Side-chain substitutions in a nanobody against N-acetylglutamate synthase

Target, N-acetylglutamate synthase (possibly a single domain): MPTYHNKIFRPVQNTGNGETSSETRFHYQQSGNILSAAYQGGRIIQGHLLGLVDESGCIDMVYHQINDRGEIMTGKCHSIPEILPNGKIRLHEKWAWTSGDMSEGYSVIEEV

Starting nanobody: ELQLVESGGGLVQAGGSLTVSCAASGFTFESLLSGWSRQAPGKERELVAAIWKGGSLTYADTVKGRFTISRDNAKNTLYLQMNSLKPEDTAMYYCAKVVVENGRPVWYWGQGTQVTVSG

The two are predicted to dock like this:
Amino acid sequence: MPTYHNKIFRPVQNTGNGETSSETRFHYQQSGNILSAAYQGGRIIQGHLLGLVDESGCIDMVYHQINDRGEIMTGKCHSIPEILPNGKIRLHEKWAWTSGDMSEGYSVIEEV
Amino acid sequence: ELQLVESGGGLVQAGGSLTVSCAASGFTFESLLSGWSRQAPGKERELVAAIWKGGSLTYADTVKGRFTISRDNAKNTLYLQMNSLKPEDTAMYYCAKVVVENGRPVWYWGQGTQVTVSG
Repeated sequence: MPTYHNKIFRPVQNTGNGETSSETRFHYQQSGNILSAAYQGGRIIQGHLLGLVDESGCIDMVYHQINDRGEIMTGKCHSIPEILPNGKIRLHEKWAWTSGDMSEGYSVIEEV
Repeated sequence: ELQLVESGGGLVQAGGSLTVSCAASGFTFESLLSGWSRQAPGKERELVAAIWKGGSLTYADTVKGRFTISRDNAKNTLYLQMNSLKPEDTAMYYCAKVVVENGRPVWYWGQGTQVTVSG
């Protein structure tokens, strides 16, 4: 099972009205099966997520963030890990806004 | 042995349509994800469309409204219908499936089928 503790992730791909950019950084922490992270960069002034890591290392999470228009945005996300040949983690993410237009998308983030 | 074999690629004029197929064999586990990625020369591989466990669909912005992912479970085949093709859709198209093996997600990829859009 992969561990996410003390790992930093950066976006590689995103879709739709997602707010991440190449400047966004996610600082993951993990205690047992509980995952948390703080993130910022791009249109995101400050963001936080809380998630559960299942036995296979997949993550179900909820998140909330303040964007550069001063709006509070919330969403949910499911991540599937891919372990790269160099041992680093790439996360493939299906996300959906639970605020605003309720739109959905996907993203890929990789361990720095 | 688990295998994914893509077919249906080829040369097509801009504005045209093409369907690519992915035949899966040997898979005995439910997939976390079944999907299509593409890689154009000099670019990173990009997820194009996916069916996630539970049936939800995702599409890259560049293909929304033009591409449709589907599957035929009886034939164990995944499809990508590509309409209104543009030269920037030119790429090697890869099928992917993700299954849990020994408690970990394992990514399987095919060898790819080339789609070339001219005009």

The site lay mostly on the target's strands, where Ile80, Pro81, His92, Lys94 and Tyr106 offered packing surfaces, with loop residues Glu55 and Ser56 nearby. All three binding loops (CDRs) of the nanobody and part of its framework met the target. Numbering is sequential along each chain and follows no antibody scheme. All structures and outcomes were computed, and none was measured. Each trial was compared with the template, the best design up to that point.

Trial 1 changed Phe29 to Gly and Leu33 to Lys in CDR1. Phe29 had no lasting contact, while Leu33 rested against target Ile80. The variant ranked about level with the template, which was retained. Lys33 formed a hydrogen bond to target His92, perhaps offsetting the lost nonpolar contact.

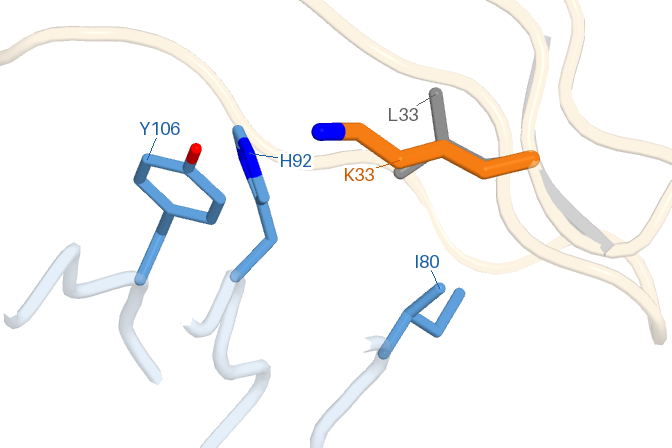
Leu33 to Lys is shown near target Ile80, His92 and Tyr106, with the old side chain gray, the new one orange and target residues blue. In every panel, a dashed line is a polar contact in that particular model; the text counts only contacts that most of the models share.

Trial 2 changed Thr58 to Trp in CDR2 and Val98 to Ile in CDR3. Thr58 lay against target Lys94 and Tyr106, and Val98 grazed target Ile80. The pair was computed to be highly unfavorable and was dropped. No reliable binding position emerged. The bulky indole may not have fitted at position 58, although neither substitution was tested alone.

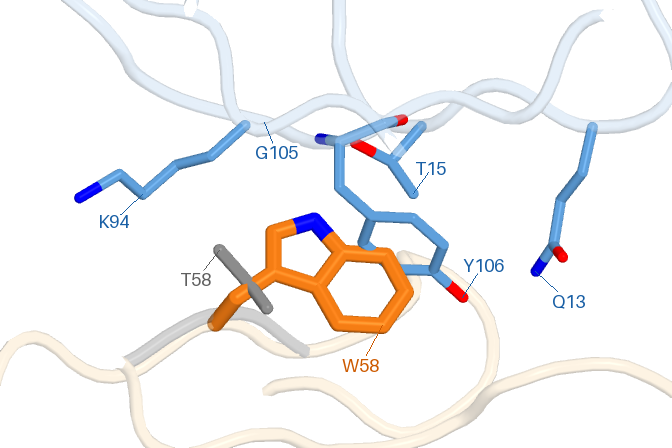
Thr58 to Trp is overlaid on the template's pose near target Lys94 and Tyr106.

Trial 3 changed Gly103 to Ser and Trp107 to Gln, both in CDR3. Gly103 brushed target Glu55 and Ser56, whereas Trp107 pressed against target Ile80, Glu82 and His92 and hydrogen-bonded to the backbone of target Pro81. The variant ranked far lower. It could not be placed with confidence, probably because glutamine, though a hydrogen-bond donor, lacks a broad ring for packing.

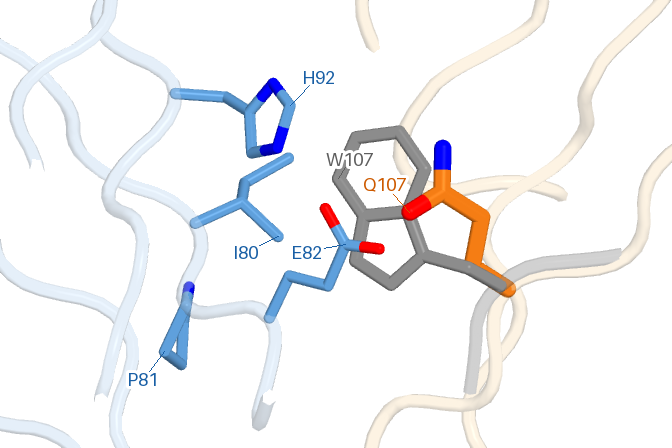
Trp107 to Gln is overlaid on the template's pose near target Ile80, Pro81, Glu82 and His92.

Trial 4 combined Thr58 to Phe, beside target Lys94 and Tyr106, with Trp107 to Ala, at the patch around target Ile80. These substitutions were expected to reduce affinity greatly. The binding geometry was uncertain, and crowding at one position, a cavity at the other, or both could have been responsible.

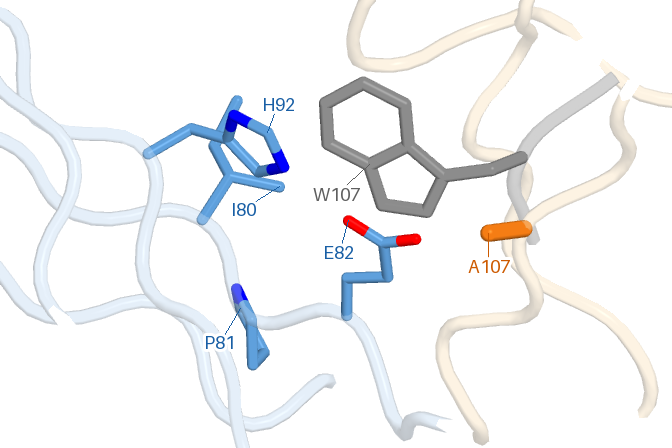
Trp107 to Ala appears with target Ile80, Pro81, Glu82 and His92.

Trial 5 changed Leu32 to Asn in CDR1 and Trp107 to Pro, replacing two side chains that leaned on target Ile80. The result was far inferior by the score. No dependable complex was predicted, plausibly because both substitutions removed nonpolar surface, while proline also restricts the backbone.

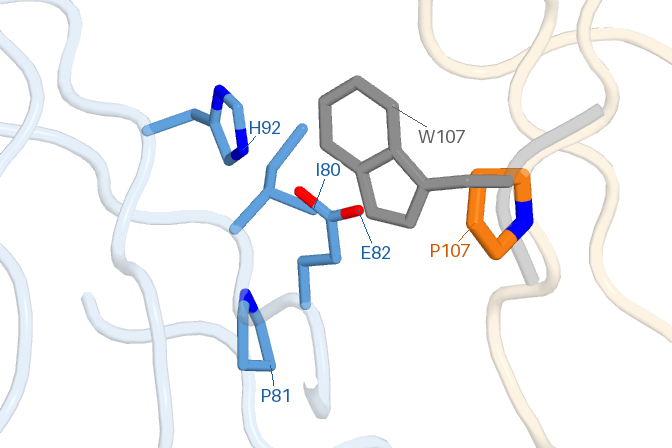
Trp107 to Pro is overlaid on the template's pose near target Ile80, Pro81, Glu82 and His92.

Trial 6 changed Tyr59 to Val in CDR2, where the ring skimmed target Thr15 and Tyr106, and Trp107 to Tyr at the target's Ile80 patch. It ranked lower, and the starting design remained the template. Val59 only grazed target Thr15. Tyr107 covered the same patch but hydrogen-bonded to the backbone of target Ile80 instead of Pro81, suggesting that a smaller aromatic ring could partly stand in for tryptophan.

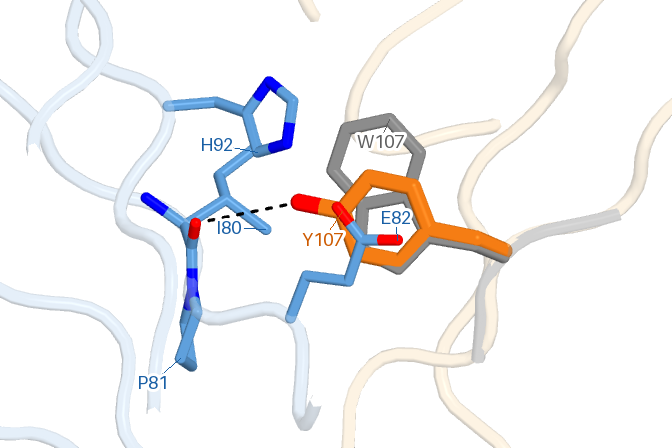
Trp107 to Tyr appears with target Ile80, Pro81, Glu82 and His92.

Trial 7 changed the nanobody's Ser56 to Thr, in CDR2, and Gly103 to Arg. The serine hydrogen-bonded to target Lys94, and the glycine lightly touched target Glu55 and Ser56. The pair was expected to enhance affinity and became the template. Thr56 now packed against target Lys94, and nanobody Trp52 gained contact with target His92. Arg103 remained peripheral, although its charge may have complemented target Glu55. Either substitution could have supplied the gain.

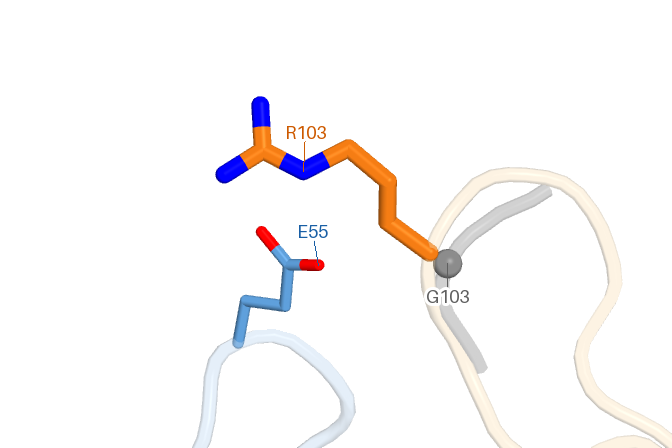
Gly103 to Arg is shown beside target Glu55.

Trial 8 changed only Trp52 to Thr in CDR2. The tryptophan spanned target His78, Ile80, His92, Glu93, Lys94 and Tyr106. This substitution was computed to be strongly unfavorable. The nanobody had no well-defined placement, presumably because threonine was too small to cover that surface.

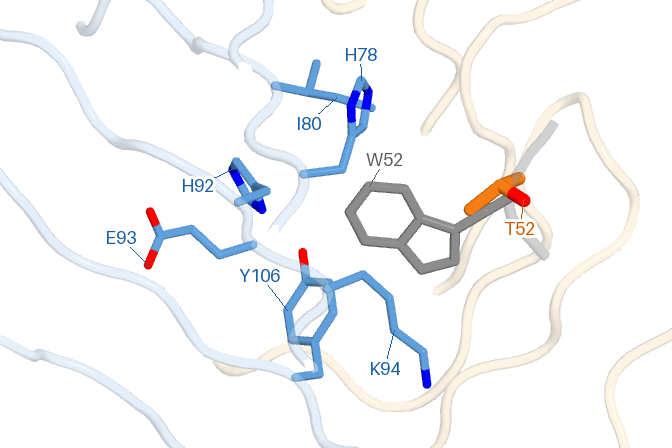
Trp52 to Thr appears with target His78, Ile80, His92, Glu93, Lys94 and Tyr106.

Trial 9 changed Val98 to Tyr and Pro105 to Tyr in CDR3. Val98 just reached target Ile80, and Pro105 sat against target Ser56, Ile80 and Pro81. By the score, the variant was inferior. Tyr98 packed against target Ile80, and framework Arg45 gained a backbone hydrogen bond with target Arg90. However, Tyr105 kept only target Ser56, which nanobody Val100 ceased to pack against. Two large rings may have displaced the loop.

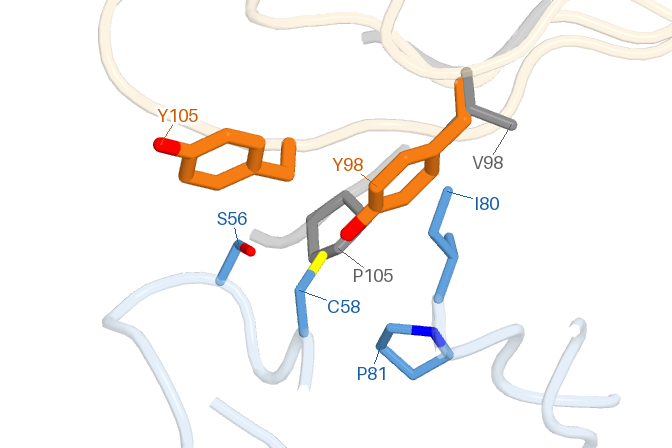
Pro105 to Tyr and Val98 to Tyr appear with target Ser56, Cys58, Ile80 and Pro81.

Trial 10 changed Leu33 to Phe, against target Ile80, and returned Arg103 to Gly, at the fringe of target Glu55 and Ser56. Reduced affinity was expected. Phe33 merely brushed target Ile80 and Tyr106, Gly103 stayed marginal, and nanobody Val100 lost its packing on target Ser56. Looser packing or the missing positive charge could have explained the decline.

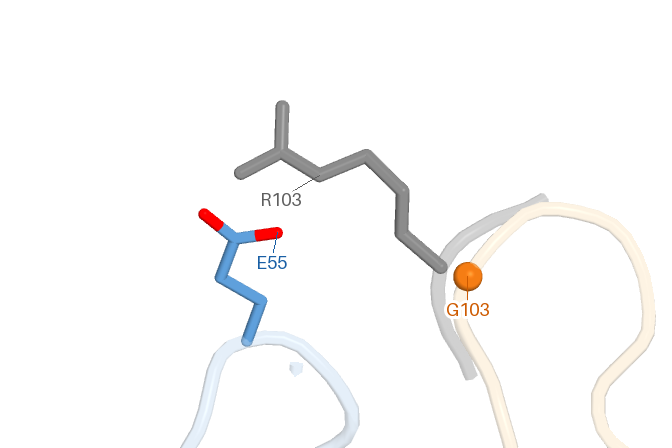
Arg103 to Gly is shown beside target Glu55.

Trial 11 changed Leu32 to Val and, in CDR3, Arg104 to Tyr. In this template Leu32 grazed target Cys58 and Ile80, and Arg104 grazed target Ser56. The variant ranked lower. Val32 settled on target Ile80, and Tyr104 packed against target Met1 and hydrogen-bonded to its backbone. Nanobody Trp52 lost its packing on target His92, however, which may have outweighed these additions.

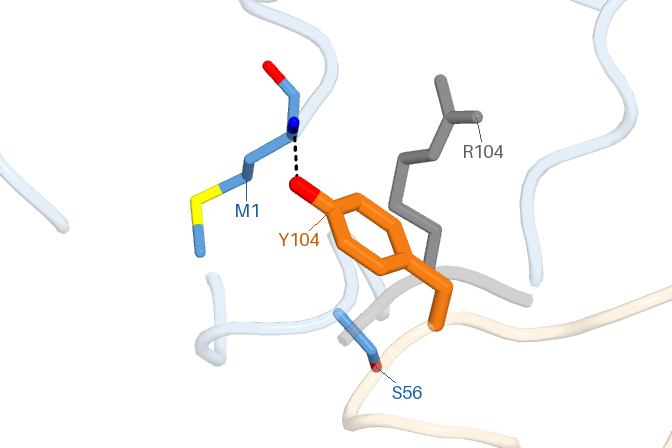
Arg104 to Tyr is shown near target Met1 and Ser56.

Trial 12 changed Trp107 to Leu alone, replacing the ring that met target Ile80, Pro81, Glu82 and His92. A large reduction in affinity was expected, and the template stood. No trustworthy binding arrangement was found. Hydrophobicity alone therefore seemed insufficient here, since leucine has neither the flat face nor the hydrogen-bond donor of an indole.

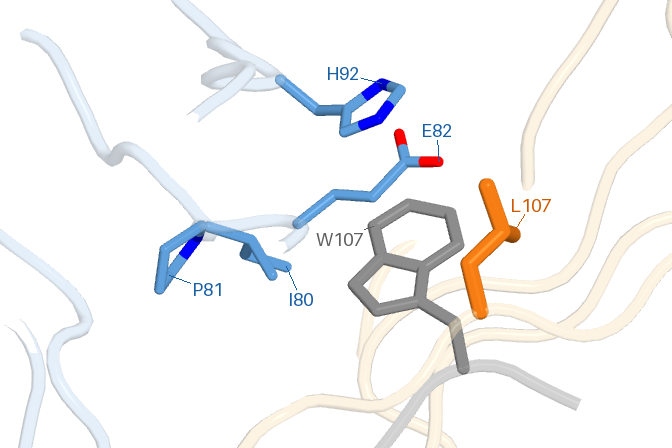
Trp107 to Leu appears with target Ile80, Pro81, Glu82 and His92.

Trial 13 changed Thr58 to Val, where the threonine rested on target Tyr106. The substitution was computed to be favorable and was carried forward. Val58 kept the same contact. Valine resembles threonine in shape but has a methyl in place of the hydroxyl, so the target's aromatic ring probably preferred a nonpolar neighbor.

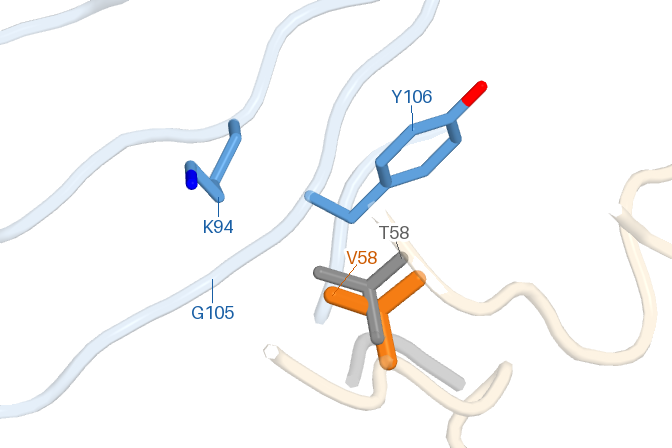
Thr58 to Val is shown near target Lys94, Gly105 and Tyr106.

Trial 14 changed Leu32 to Lys, at a position now packed against target Ile80. Predicted affinity was essentially unchanged, and leucine was kept. Lys32 lay along target Cys58 and Ile80, where its hydrocarbon stem apparently did the work of leucine.

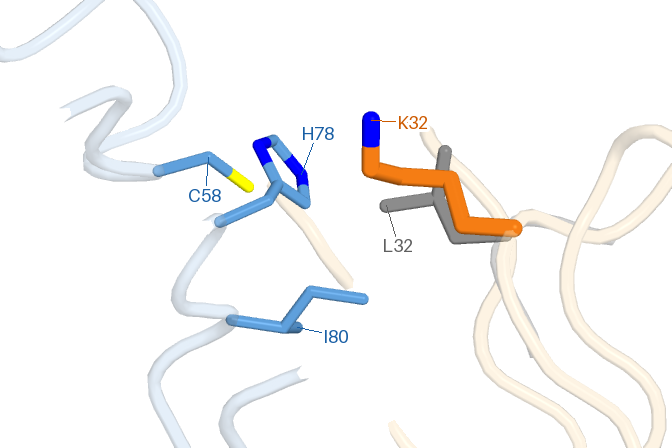
Leu32 to Lys is shown near target Cys58, His78 and Ile80.

Trial 15 changed Trp52 to Leu and Arg104 to Trp. Trp52 bridged the target's strands from Ile80 to Tyr106, while Arg104 skimmed target Ser56. The combination proved inferior by the score. Leu52 retained only target Lys94, and Trp104 reached target Met1, Pro2 and Ile83. The new peripheral packing seemingly could not repay the loss at the center.

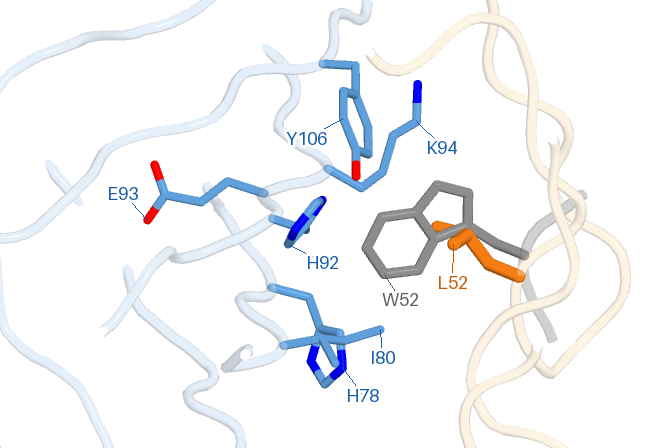
Trp52 to Leu appears with target His78, Ile80, His92, Glu93, Lys94 and Tyr106.

Trial 16 changed Val58 to Ala and Pro105 to Ala. Val58 touched target Tyr106, and Pro105 touched target Ser56, Ile80 and Pro81. The variant ranked higher and became the template. Ala58 still met target Tyr106. Ala105 kept target Pro81 and formed a backbone-to-backbone hydrogen bond with target Ser56, while nanobody Arg104 gained packing on target Met1. Unlike proline, alanine has a backbone NH and a less constrained backbone, which may have helped the loop settle, but the two substitutions were not separated.

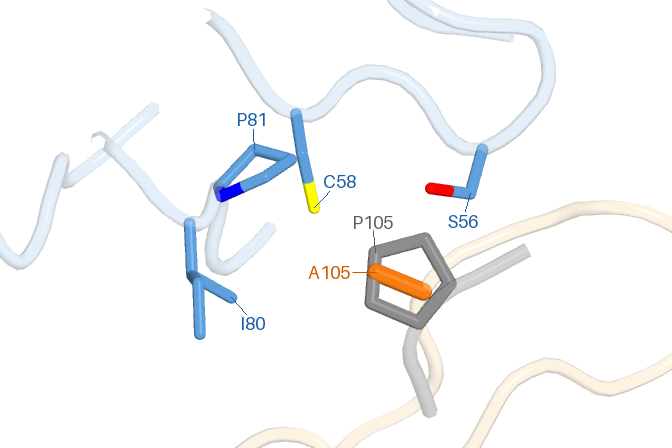
Pro105 to Ala appears with target Ser56, Cys58, Ile80 and Pro81.

Trial 17 changed Leu32 to Trp and, in CDR2, Lys53 to Glu. Leu32 rested on target Ile80, and Lys53 had no persistent partner. The pair was computed to be unfavorable. Trp32 packed on target Cys58 instead, and Glu53 remained unengaged. Nanobody Val98 gained target Ile80, but Arg104 lost target Met1. The larger ring may have shifted the loops, though the contacts could not reveal any effect of the charge reversal.

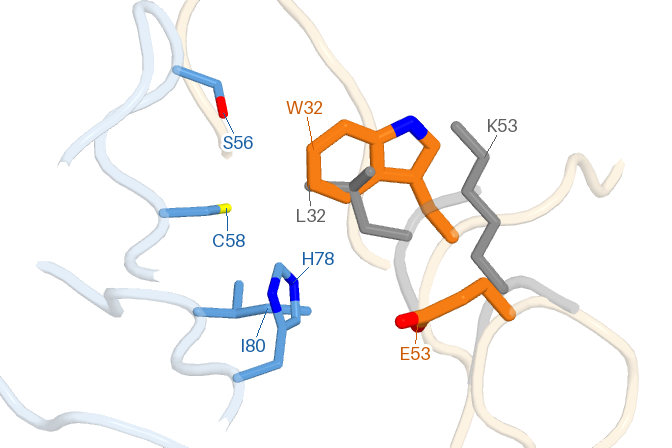
Leu32 to Trp and Lys53 to Glu appear with target Ser56, Cys58, His78 and Ile80.

Trial 18 changed Trp52 to Gln, where the indole covered target Ile80, Glu93, Lys94 and Tyr106. The variant ranked far lower than the template. Gln52 held only target Lys94, and nanobody Arg104 lost target Met1, again suggesting that a smaller side chain could not span these strands.

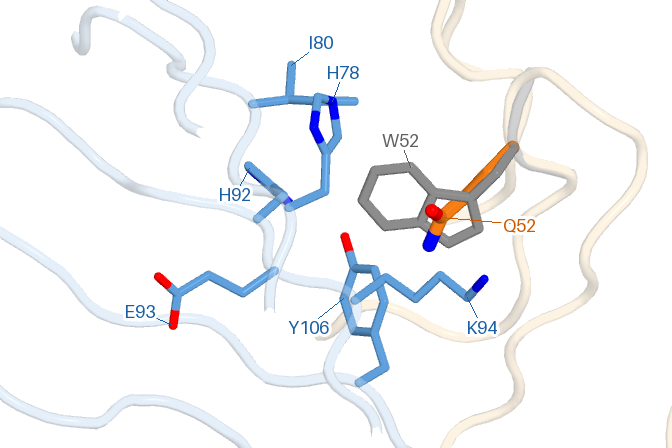
Trp52 to Gln appears with target His78, Ile80, His92, Glu93, Lys94 and Tyr106.

The best design was that of trial 16, carrying Ser56 to Thr, Thr58 to Ala, Gly103 to Arg and Pro105 to Ala. It ranked far higher than the starting nanobody, and its interface was predicted with confidence.

Final nanobody: ELQLVESGGGLVQAGGSLTVSCAASGFTFESLLSGWSRQAPGKERELVAAIWKGGTLAYADTVKGRFTISRDNAKNTLYLQMNSLKPEDTAMYYCAKVVVENRRAVWYWGQGTQVTVSG

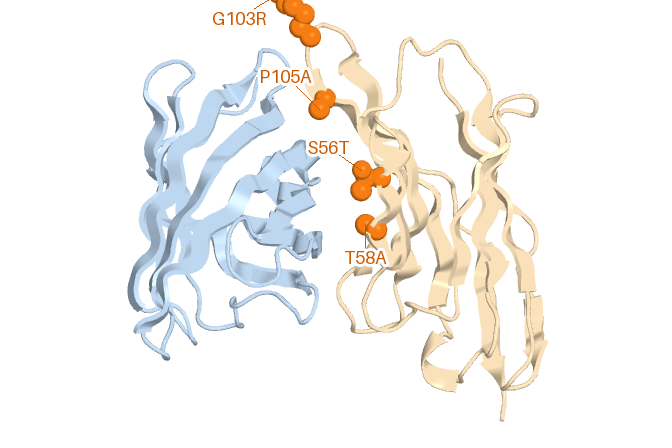
The final complex is shown with the target pale blue, the nanobody pale orange and the substituted side chains as orange spheres.

Above all, the predictions favored a binder with Trp52 and Trp107, two broad rings covering the target's strands around Ile80. Every variant that replaced either ranked lower. They also favored a small nonpolar residue at binder position 58, against target Tyr106. The binder's Thr56, Arg103 and Ala105 suited the site as well, although each arrived in a pair. In the final model the framework added untested support, with Leu47 on target Tyr106 and salt bridges from Glu44 to target Arg10 and Arg90 and from Arg45 to target Glu82.

Lysine was tolerated at binder positions 32 and 33. The predictions argued against new aromatic bulk at binder positions 32, 33, 58, 98, 104 and 105, always on the evidence of paired substitutions, and against trading the central tryptophan contacts for extra ones at the rim.